Engineer: How does an antibody grip a helix crowded with lysine and arginine, whose side chains are charged at the tip but greasy along the stem? That is the problem posed by this site on UPF0102 protein CH330_03740, from a bacterium of division WOR-3.

The target: MNRKAVGQKGEQLACDFLKEKGYRILDRNHRSRLGEIDIVCNDSGAIVFVEVKTRTSNRFGLPAESVGPQKQKRLRRLAQEYLITHQLEQCDVRFDVLSIMLSSEPPAIEHIYGAF

The starting antibody Fv: VH: EVQLVESGGGLVQPGGSLRLSCAASGFTGSNQNMHWVRQAPGKGLEWVGAINPPSGSTNYADSVKGRFTISADTSKNTAYLQMNSLRAEDTAVYYCAREIKSLIKGTLAYWGQGTLVTVSS VL: DIQMTQSPSSLSASVGDRVTITCRASQVIDYELAWYQQKPGKAPKLLIYADDFLQSGVPSRFSGSGSGTDFTLTISSLQPEDFATYYCQQFENGPLTFGQGTKVEIK

This is the structural model for those sequences.
Amino acid sequence: MNRKAVGQKGEQLACDFLKEKGYRILDRNHRSRLGEIDIVCNDSGAIVFVEVKTRTSNRFGLPAESVGPQKQKRLRRLAQEYLITHQLEQCDVRFDVLSIMLSSEPPAIEHIYGAF
Amino acid sequence: EVQLVESGGGLVQPGGSLRLSCAASGFTGSNQNMHWVRQAPGKGLEWVGAINPPSGSTNYADSVKGRFTISADTSKNTAYLQMNSLRAEDTAVYYCAREIKSLIKGTLAYWGQGTLVTVSS
Amino acid sequence: DIQMTQSPSSLSASVGDRVTITCRASQVIDYELAWYQQKPGKAPKLLIYADDFLQSGVPSRFSGSGSGTDFTLTISSLQPEDFATYYCQQFENGPLTFGQGTKVEIK
């Protein structure tokens, strides 16, 4: 499975997982001049911006599940732009991470609520 | 309409103390960080410090660390600047400012009109 | 601490001119650069934040640009009310710092 197919499978699993938790998907692969947001969804009125981390191997010792400070800043700027353009500035906001291991059967999903 | 009003400025001798207040009104929602910024006569803006009112967490410029203390009373929507061991170089107009409600931190969207502190013999 | 250096320290311009002011940071500060306008005897007013987001109520003739360490405030067509001092400001993991200011004067 190539990297594009891996990412697409991980994103679909993430969307299915979030829907099963009762989240409403608002947008997928949102792009702007500032970059990309993997998933935007609504959780009981809060706007949730979700980063999807998809892996195909079980590598121990990696700090792979955190979002680094530079990427956090970019994602906050992207999210602020999203809120402005969709007139959602009054909403509560949250940033989540979904870590997905495809090598597991079934695929293992870790949901990091309010990762940053 | 949102408003910030500073008070407590005045003339004080070197080595003295003074307490400034910043009363906030008209704000809705969660408390954003409150900042103190000063401007010496004819000079530029200098950040003094900040407080996050819900947590009480503070941060200070090196030039005032150990001499100035920022506190807040969330029930009164008021922040305070306690200034001790005042020096001539502390002479300035002191502004309080509040961050914009946004995901971008450190952006000072709301400002009071300032209160003058003069440190002189 | 991150030092902010503005250029020029002052400039003279006529109504209708395009004005640019630059700000250089001593370290990379992407996404945390703001611009303020201050008139004599008044508190500063926020114009631009997050490098290039226009604050609500600010005229569209104001724009921000740049990234990394080099940033620019542009006034596309200077108006009489734009004669003021302008400050850049950053808030990157520590003390908030301002540039020294740029005074824009009528020619």
């Amino acid at each position: 499975m190539n990297r594009k197919a891996v990412g697409q499978k991980g994103e679909q699993l993430a969307c299915d997982f979030l829907k099963e938790k009762g989240y409403r998907i608002l947008d997928r692969n949102h792009r702007s001049r500032l970059g990309e947001i993997d998933i935007v969804c609504n959780d009981s009125g809060a706007i949730v911006f979700v980063e999807v981390k998809t892996r195909t191997s079980n590598r121990f010792g990696l700090p792979a599940e955190s979002v680094g400070p530079q990427k956090q800043k970019r994602l906050r700027r992207l999210a602020q732009e999203y809120l402005i353009t969709h007139q959602l500035e009054q909403c509560d906001v949250r940033f989540d991470v979904l870590s997905i291991m495809l090598s597991s059967e079934p695929p293992a999903i870790e949901h990091i609520y309010g990762a940053f | 309409e949102v408003q910030l009003v500073e008070s407590g400025g005045g003339l004080v001798q070197p080595g003295g103390s003074l307490r400034l207040s910043c009363a906030a009104s008209g704000f809705t929602g969660s408390n954003q960080n409150m900042h103190w910024v000063r401007q010496a006569p004819g000079k530029g803006l200098e950040w003094v410090g900040a407080i996050n009112p819900p947590s009480g967490s503070t941060n200070y410029a090196d030039s005032v660390k150990g001499r100035f203390t920022i506190s807040a009373d969330t029930s009164k929507n008021t922040a305070y600047l306690q200034m001790n061991s005042l020096r001539a170089e502390d002479t300035a107009v002191y502004y309080c400012a509040r961050e914009i409600k946004s995901l971008i931190k450190g952006t000072l969207a709301y400002w009071g009109q300032g209160t003058l502190v003069t440190v002189s013999s | 601490d991150i030092q902010m250096t503005q250029s020029p320290s002052s400039l003279s311009a006529s109504v209708g001119d395009r004005v640019t002011i630059t700000c250089r940071a001593s370290q990379v500060i992407d996404y945390e650069l703001a611009w303020y306008q201050q008139k004599p005897g008044k508190a500063p007013k926020l114009l631009i934040y997050a490098d290039d987001f226009l604050q609500s109520g600010v005229p569209s003739r104001f724009s921000g640009s740049g990234s990394g360490t080099d940033f620019t405030l542009t006034i596309s067509s200077l108006q009489p009310e734009d004669f003021a001092t302008y400050y850049c400001q950053q808030f990157e993991n520590g003390p908030l710092t301002f540039g020294q200011g740029t005074k824009v004067e009528i020619k």

Analyst: Every structure and binding change here comes from computational prediction, not measurement. H: and L: mark the binder's heavy and light chains, and unprefixed residues belong to the target. Numbering runs sequentially along each chain. Each round starts from, and is compared with, the best design so far, the template.

Engineer: How is binding affected by swapping L:Asp51 to Glu, in CDR-L2?

Analyst: Positively, the prediction says, so this becomes the template. The aspartate lies against Arg77 and forms a salt bridge with it; the longer glutamate keeps only the bridge. Nearby, L:Glu32 gains a salt bridge to Lys73 and L:Tyr31 a hydrogen bond to its backbone, while L:Asp30 loses its bond to Lys73 and L:Tyr31 leaves Arg74. The benefit may lie in that rearrangement.

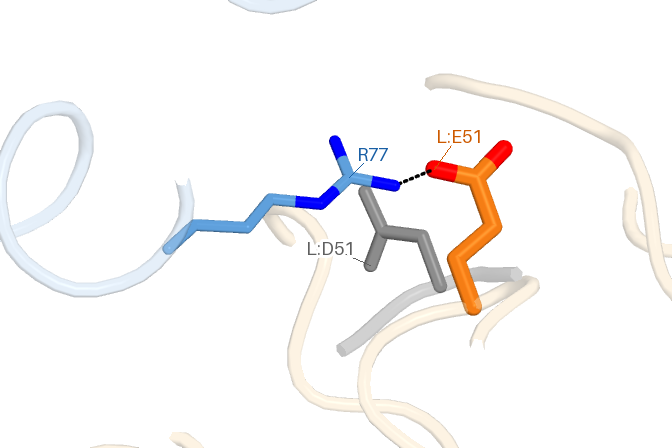
L:Asp51 to Glu beside Arg77, with the old side chain gray, the new one orange and the target blue. The close-ups each come from a single predicted structure, whose polar contacts are dashed; the description keeps to bonds found in a majority of the models.

Engineer: Does changing H:Leu103 to Pro and H:Ile104 to Leu, both in CDR-H3, disrupt association?

Analyst: No, predicted association is promoted, and both swaps carry forward. Proline covers the same patch as the old leucine: Arg76, Ala79, Gln80, Leu83, Val93 and Phe95. Its backbone hydrogen bond goes to Arg76 instead of Gln80. H:Leu104 adds Arg76 to the isoleucine's contacts with Arg77 and Gln80, and framework residue L:Tyr49 now bonds to Gln80, though L:Phe53 slips off Ile84. Proline may stiffen the loop usefully, but neither swap can take the credit alone.

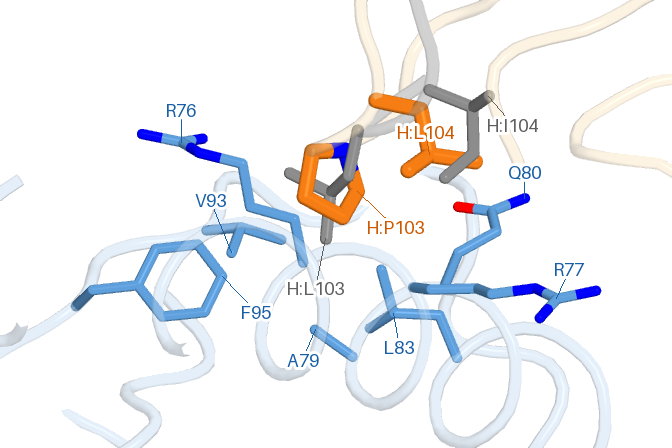
H:Leu103 to Pro and H:Ile104 to Leu, with Arg76, Arg77, Ala79, Gln80, Leu83, Val93 and Phe95.

Engineer: If we change L:Glu92 to Asp, in CDR-L3, should we expect improvement?

Analyst: No, expect no meaningful change. Either acid forms a salt bridge with Lys73, whose flexibility probably accommodates both lengths. The template keeps glutamate.

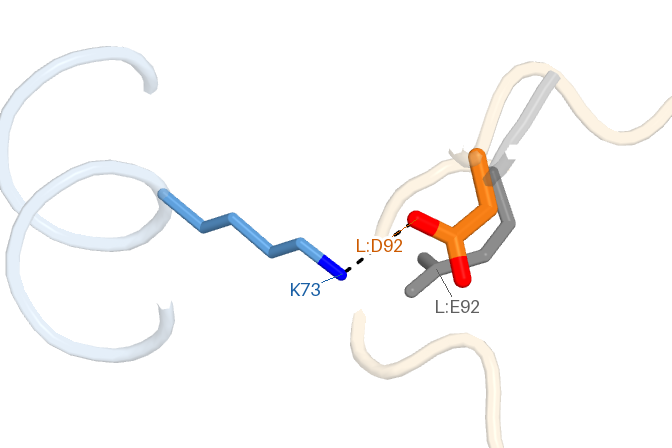
L:Glu92 to Asp beside Lys73.

Engineer: Does L:Phe53 to Leu, in CDR-L2, hurt binding?

Analyst: Yes, it hurts predicted binding, so the template stands. The phenyl ring spans Leu34, Arg77, Gln80 and Glu81, whereas leucine reaches only Arg77 and Gln80. The bridge from L:Glu51 to Arg77 also disappears, suggesting that the flat ring helps position the arginine.

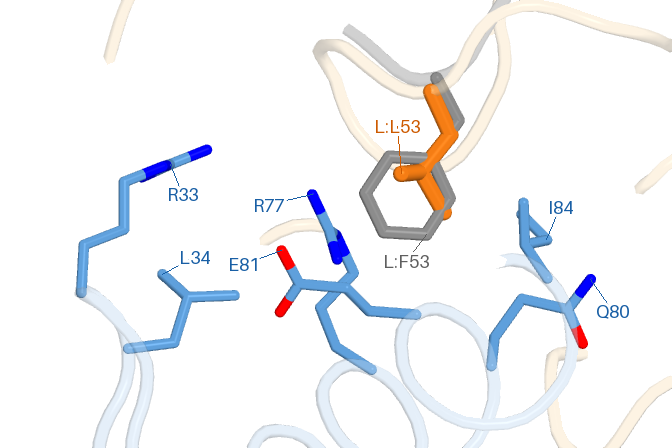
L:Phe53 to Leu among Arg33, Leu34, Arg77, Gln80, Glu81 and Ile84.

Engineer: Would L:Tyr31 to Phe and L:Glu32 to Gln, in CDR-L1, together with L:Glu92 to Asp, hurt how the binder sticks?

Analyst: No, they're predicted to help, and all three enter the template. Without the hydroxyl, L:Phe31 gives up the hydrogen bond to the Lys73 backbone, but it still rests on Lys73 and Arg77 and adds Arg74. L:Gln32 loses the salt bridge and only grazes Lys73, while L:Asp92 keeps its own bridge there. Since the L:92 swap is neutral alone, the CDR-L1 pair is the likelier cause, even though it sheds polar bonds.

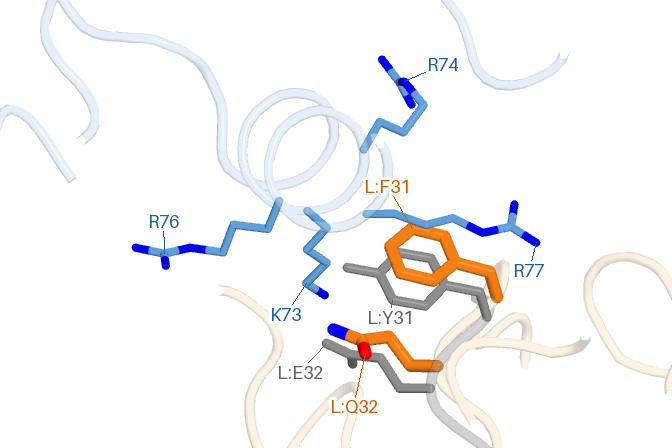
L:Tyr31 to Phe and L:Glu32 to Gln, with Lys73, Arg74, Arg76 and Arg77.

Engineer: Does H:Gln32 to Tyr, in CDR-H1, combined with L:Phe53 to Leu, make a weaker binder?

Analyst: Yes, a far weaker one by prediction, and neither swap stays. Position H:32 has no lasting contact with the target before or after. Leucine again gives up Leu34 and Glu81, and the L:Glu51 bridge to Arg77 breaks. H:Pro103 regains Val93, a contact that comes and goes. These changes don't explain why the drop is so large.

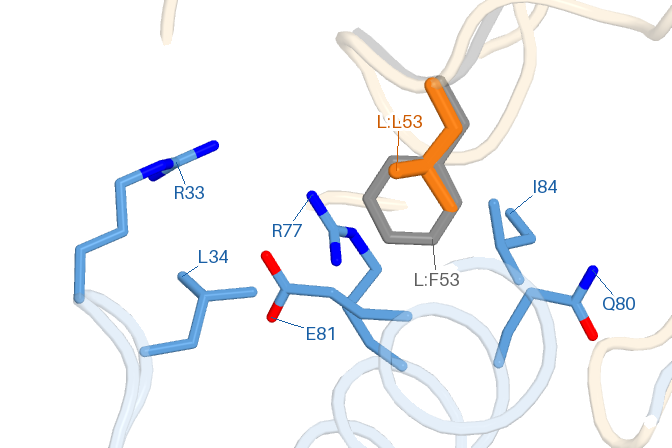
L:Phe53 to Leu, shown with Leu34, Arg77, Gln80 and Glu81.

Engineer: How is binding affected by H:Gly29 to Phe, L:Leu33 to Val and L:Phe53 to Leu together?

Analyst: Negatively, as modelled, so the template is unchanged. The first two positions, in CDR-H1 and CDR-L1, don't engage the target with either side chain. L:Leu53 picks up Ile84 but loses Leu34 and Glu81, L:Glu51 switches its bridge from Arg77 to Arg33, and H:Pro103 touches Val93. The missing ring is a plausible cause, though this round can't separate the three.

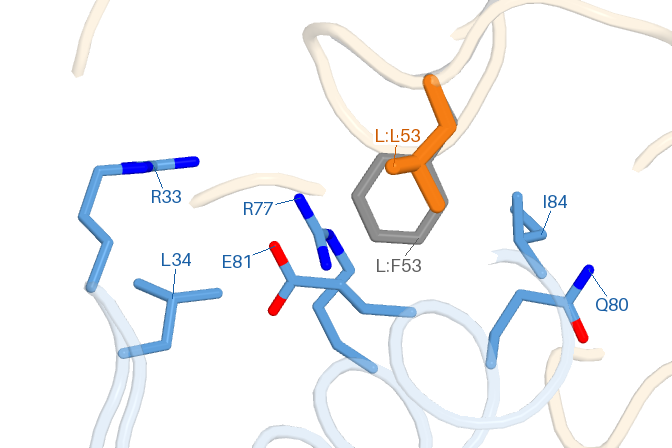
L:Phe53 to Leu, with Arg33, Leu34, Arg77, Glu81 and Ile84 nearby.

Engineer: Does L:Phe53 to Leu by itself disrupt association on the current template?

Analyst: Yes, computed association is disrupted, and phenylalanine stays. Leucine holds just Arg77 and Ile84. Although H:Pro103 gains Val93, Arg77 loses both the L:Glu51 bridge and a backbone hydrogen bond from L:Ala50. The decline is smaller than with H:Gln32 to Tyr included, which suggests that the tyrosine adds a cost in that pairing.

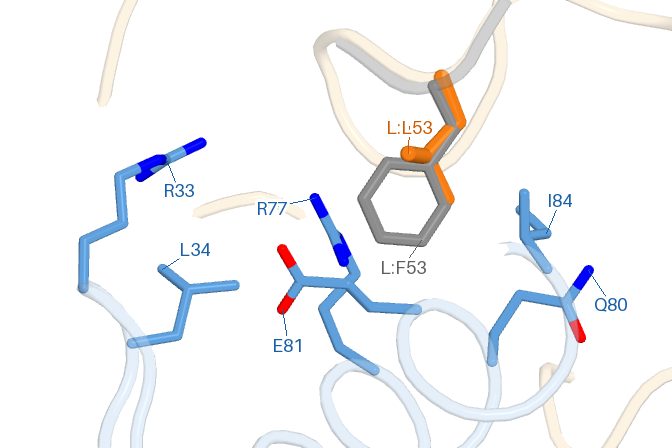
L:Phe53 to Leu near Leu34, Arg77, Gln80, Glu81 and Ile84.

Engineer: If we introduce H:Leu108 to Met, in CDR-H3, should the binder improve?

Analyst: No, expect about the same binding. One hydrophobic side chain replaces another, and neither settles against the target. The template keeps leucine.

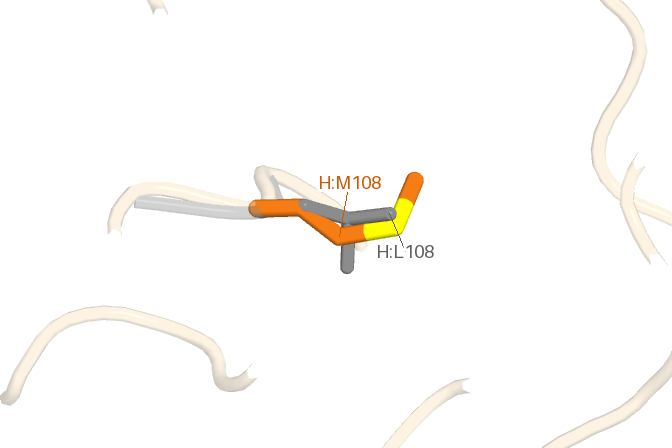
H:Leu108 to Met, with no target residue close enough to draw.

Engineer: Do H:Gln32 to Tyr and H:Asn33 to Trp hurt binding?

Analyst: Yes, predicted binding suffers, and both are dropped. Neither CDR-H1 position holds on to the target before or after, so the contacts offer no explanation. The bulky rings might disturb neighboring loops, but that is conjecture.

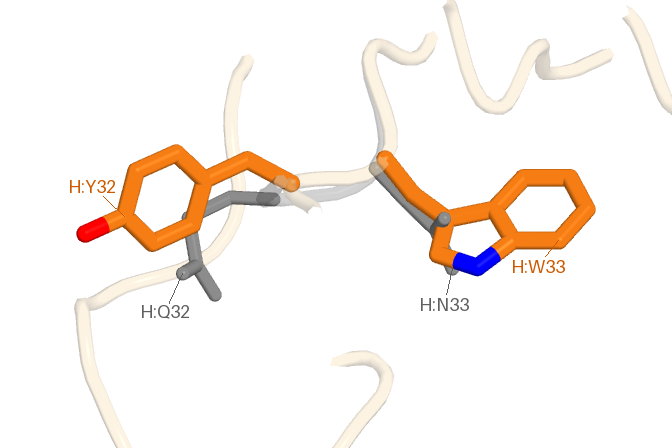
H:Gln32 to Tyr and H:Asn33 to Trp, with no target residue within drawing range.

Engineer: Would H:Pro103 to Glu hurt how the binder sticks?

Analyst: Yes, it's predicted to hurt badly, so proline stays. Proline sits against Ala79, Leu83 and Phe95 as well as Arg76 and Gln80. With glutamate, the prediction yields no reliable placement, so there are no new contacts to interpret. Presumably a carboxylate pays too much to shed its water on this largely nonpolar patch, and the loop may also miss proline's rigidity.

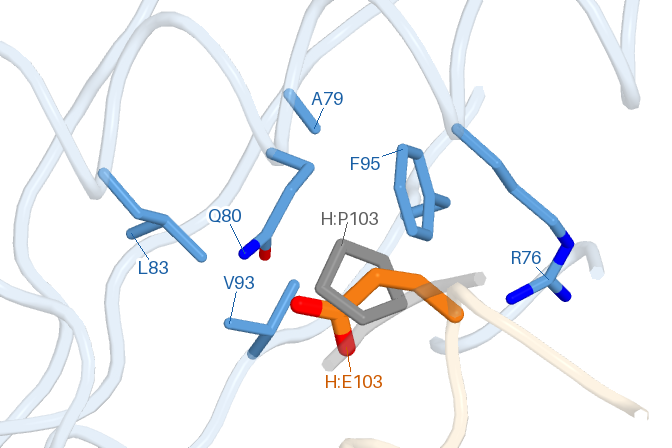
H:Pro103 to Glu, laid onto the template's pose, with Arg76, Ala79, Gln80, Leu83, Val93 and Phe95.

Engineer: Does L:Phe53 to Leu with L:Leu96 to Tyr make this a weaker binder?

Analyst: Yes, weaker in the prediction, and the template stands. Position L:96, in CDR-L3, makes no persistent target contact either way. L:Leu53 loses Leu34 and Glu81, and L:Glu51 loses Arg77. L:Ala50 now leans on that arginine, apparently without making up the difference.

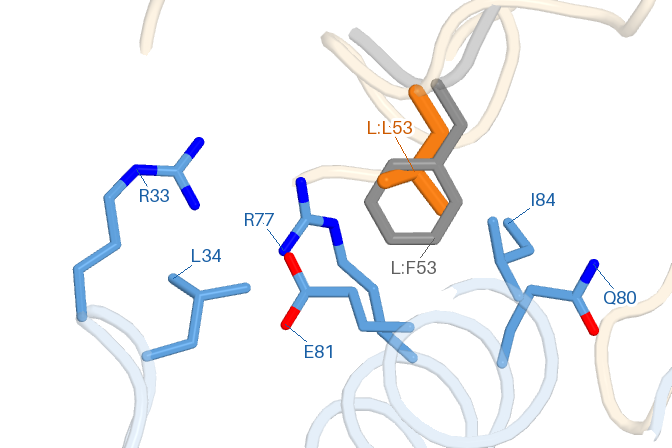
L:Phe53 to Leu alongside Leu34, Arg77, Gln80 and Glu81.

Engineer: How is binding affected by H:Thr107 to Ile, in CDR-H3?

Analyst: Positively, as computed, and isoleucine joins the template. Neither residue is in regular contact with the target. H:Pro103 recovers Val93, but that also happens in losing rounds, so the contacts don't settle the cause. Isoleucine may support the loop's shape indirectly.

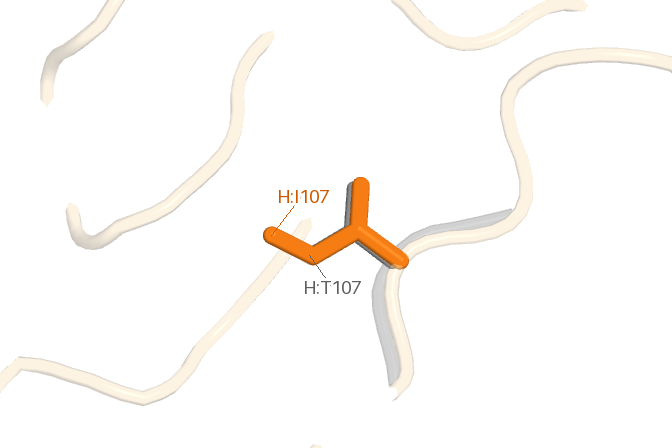
H:Thr107 to Ile, with no target residue near enough to show.

Engineer: Do L:Glu51 to Trp and L:Phe53 to Glu disrupt association?

Analyst: Yes, predicted association is severely disrupted, and neither is kept. Tryptophan forfeits the Arg77 bridge and finds no stable partner. L:Glu53 merely brushes Ile84, where the ring covers Leu34, Arg77, Gln80, Glu81 and Ile84. L:Phe31 also comes off Lys73 and Arg74, and L:Gln32 off Lys73, while L:Asp30 bridges to Arg77 and H:Lys105 meets Arg76. Removing the acid and the ring together seems to shift the light chain's grip.

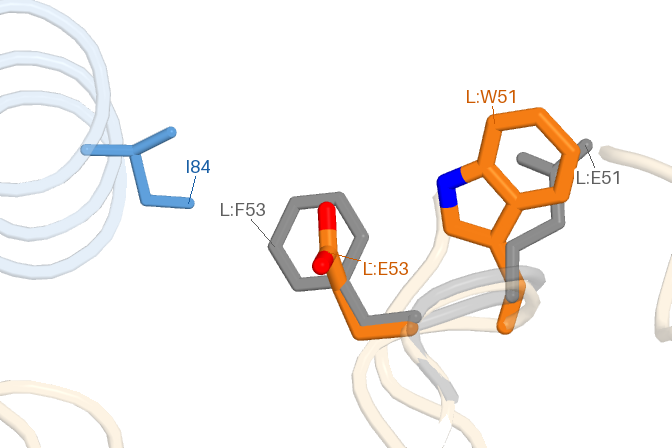
L:Glu51 to Trp and L:Phe53 to Glu near Ile84, with the old binder laid onto the new pose.

Engineer: Which design comes out best overall?

Analyst: The template carrying H:Pro103, H:Leu104, H:Ile107, L:Phe31, L:Gln32, L:Glu51 and L:Asp92. Its predicted binding is far better than the starting design's, and its interface is modelled with confidence.

Its sequence: VH: EVQLVESGGGLVQPGGSLRLSCAASGFTGSNQNMHWVRQAPGKGLEWVGAINPPSGSTNYADSVKGRFTISADTSKNTAYLQMNSLRAEDTAVYYCAREIKSPLKGILAYWGQGTLVTVSS VL: DIQMTQSPSSLSASVGDRVTITCRASQVIDFQLAWYQQKPGKAPKLLIYAEDFLQSGVPSRFSGSGSGTDFTLTISSLQPEDFATYYCQQFDNGPLTFGQGTKVEIK

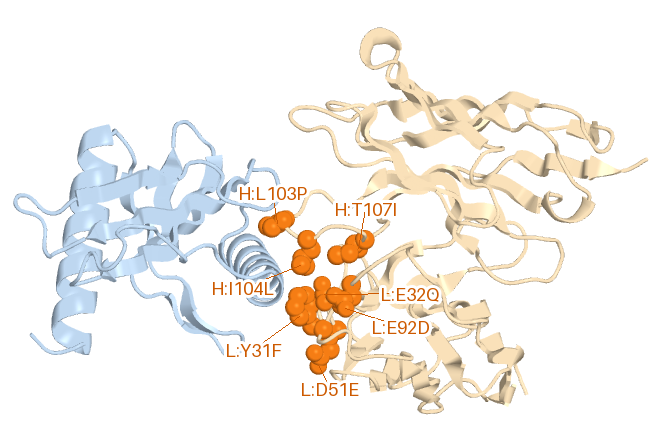
The whole final complex, with the target pale blue, the binder pale orange and side chains that differ from the start as orange spheres.

Engineer: So what does this target want from a binder?

Analyst: The predictions favor nonpolar packing surrounded by acids. In CDR-H3, that means proline at H:103 on the Ala79, Leu83 and Phe95 patch, paired with leucine at H:104, with isoleucine at H:107 away from the contact surface. On the light chain, they favor aromatic rings at L:53, across Leu34, Arg77 and Glu81, and at L:31, along Lys73, Arg74 and Arg77, with glutamine beside it at L:32.

Acids meet the charged tips in the best model: L:Glu51 and L:Asp52 at Arg77, L:Asp52 also at Arg33, L:Asp30 at Arg74, and L:Asp92 at Lys73, where glutamate does about as well. H:Lys101 pairs with the target's own Asp92, while H:Ser102 and L:Tyr49 hydrogen-bond to Gln80.

The predictions disfavor an acid at H:103, leucine in place of the L:53 ring, exchanging the acidic and aromatic roles of L:51 and L:53, and bulky aromatics together at H:32 and H:33.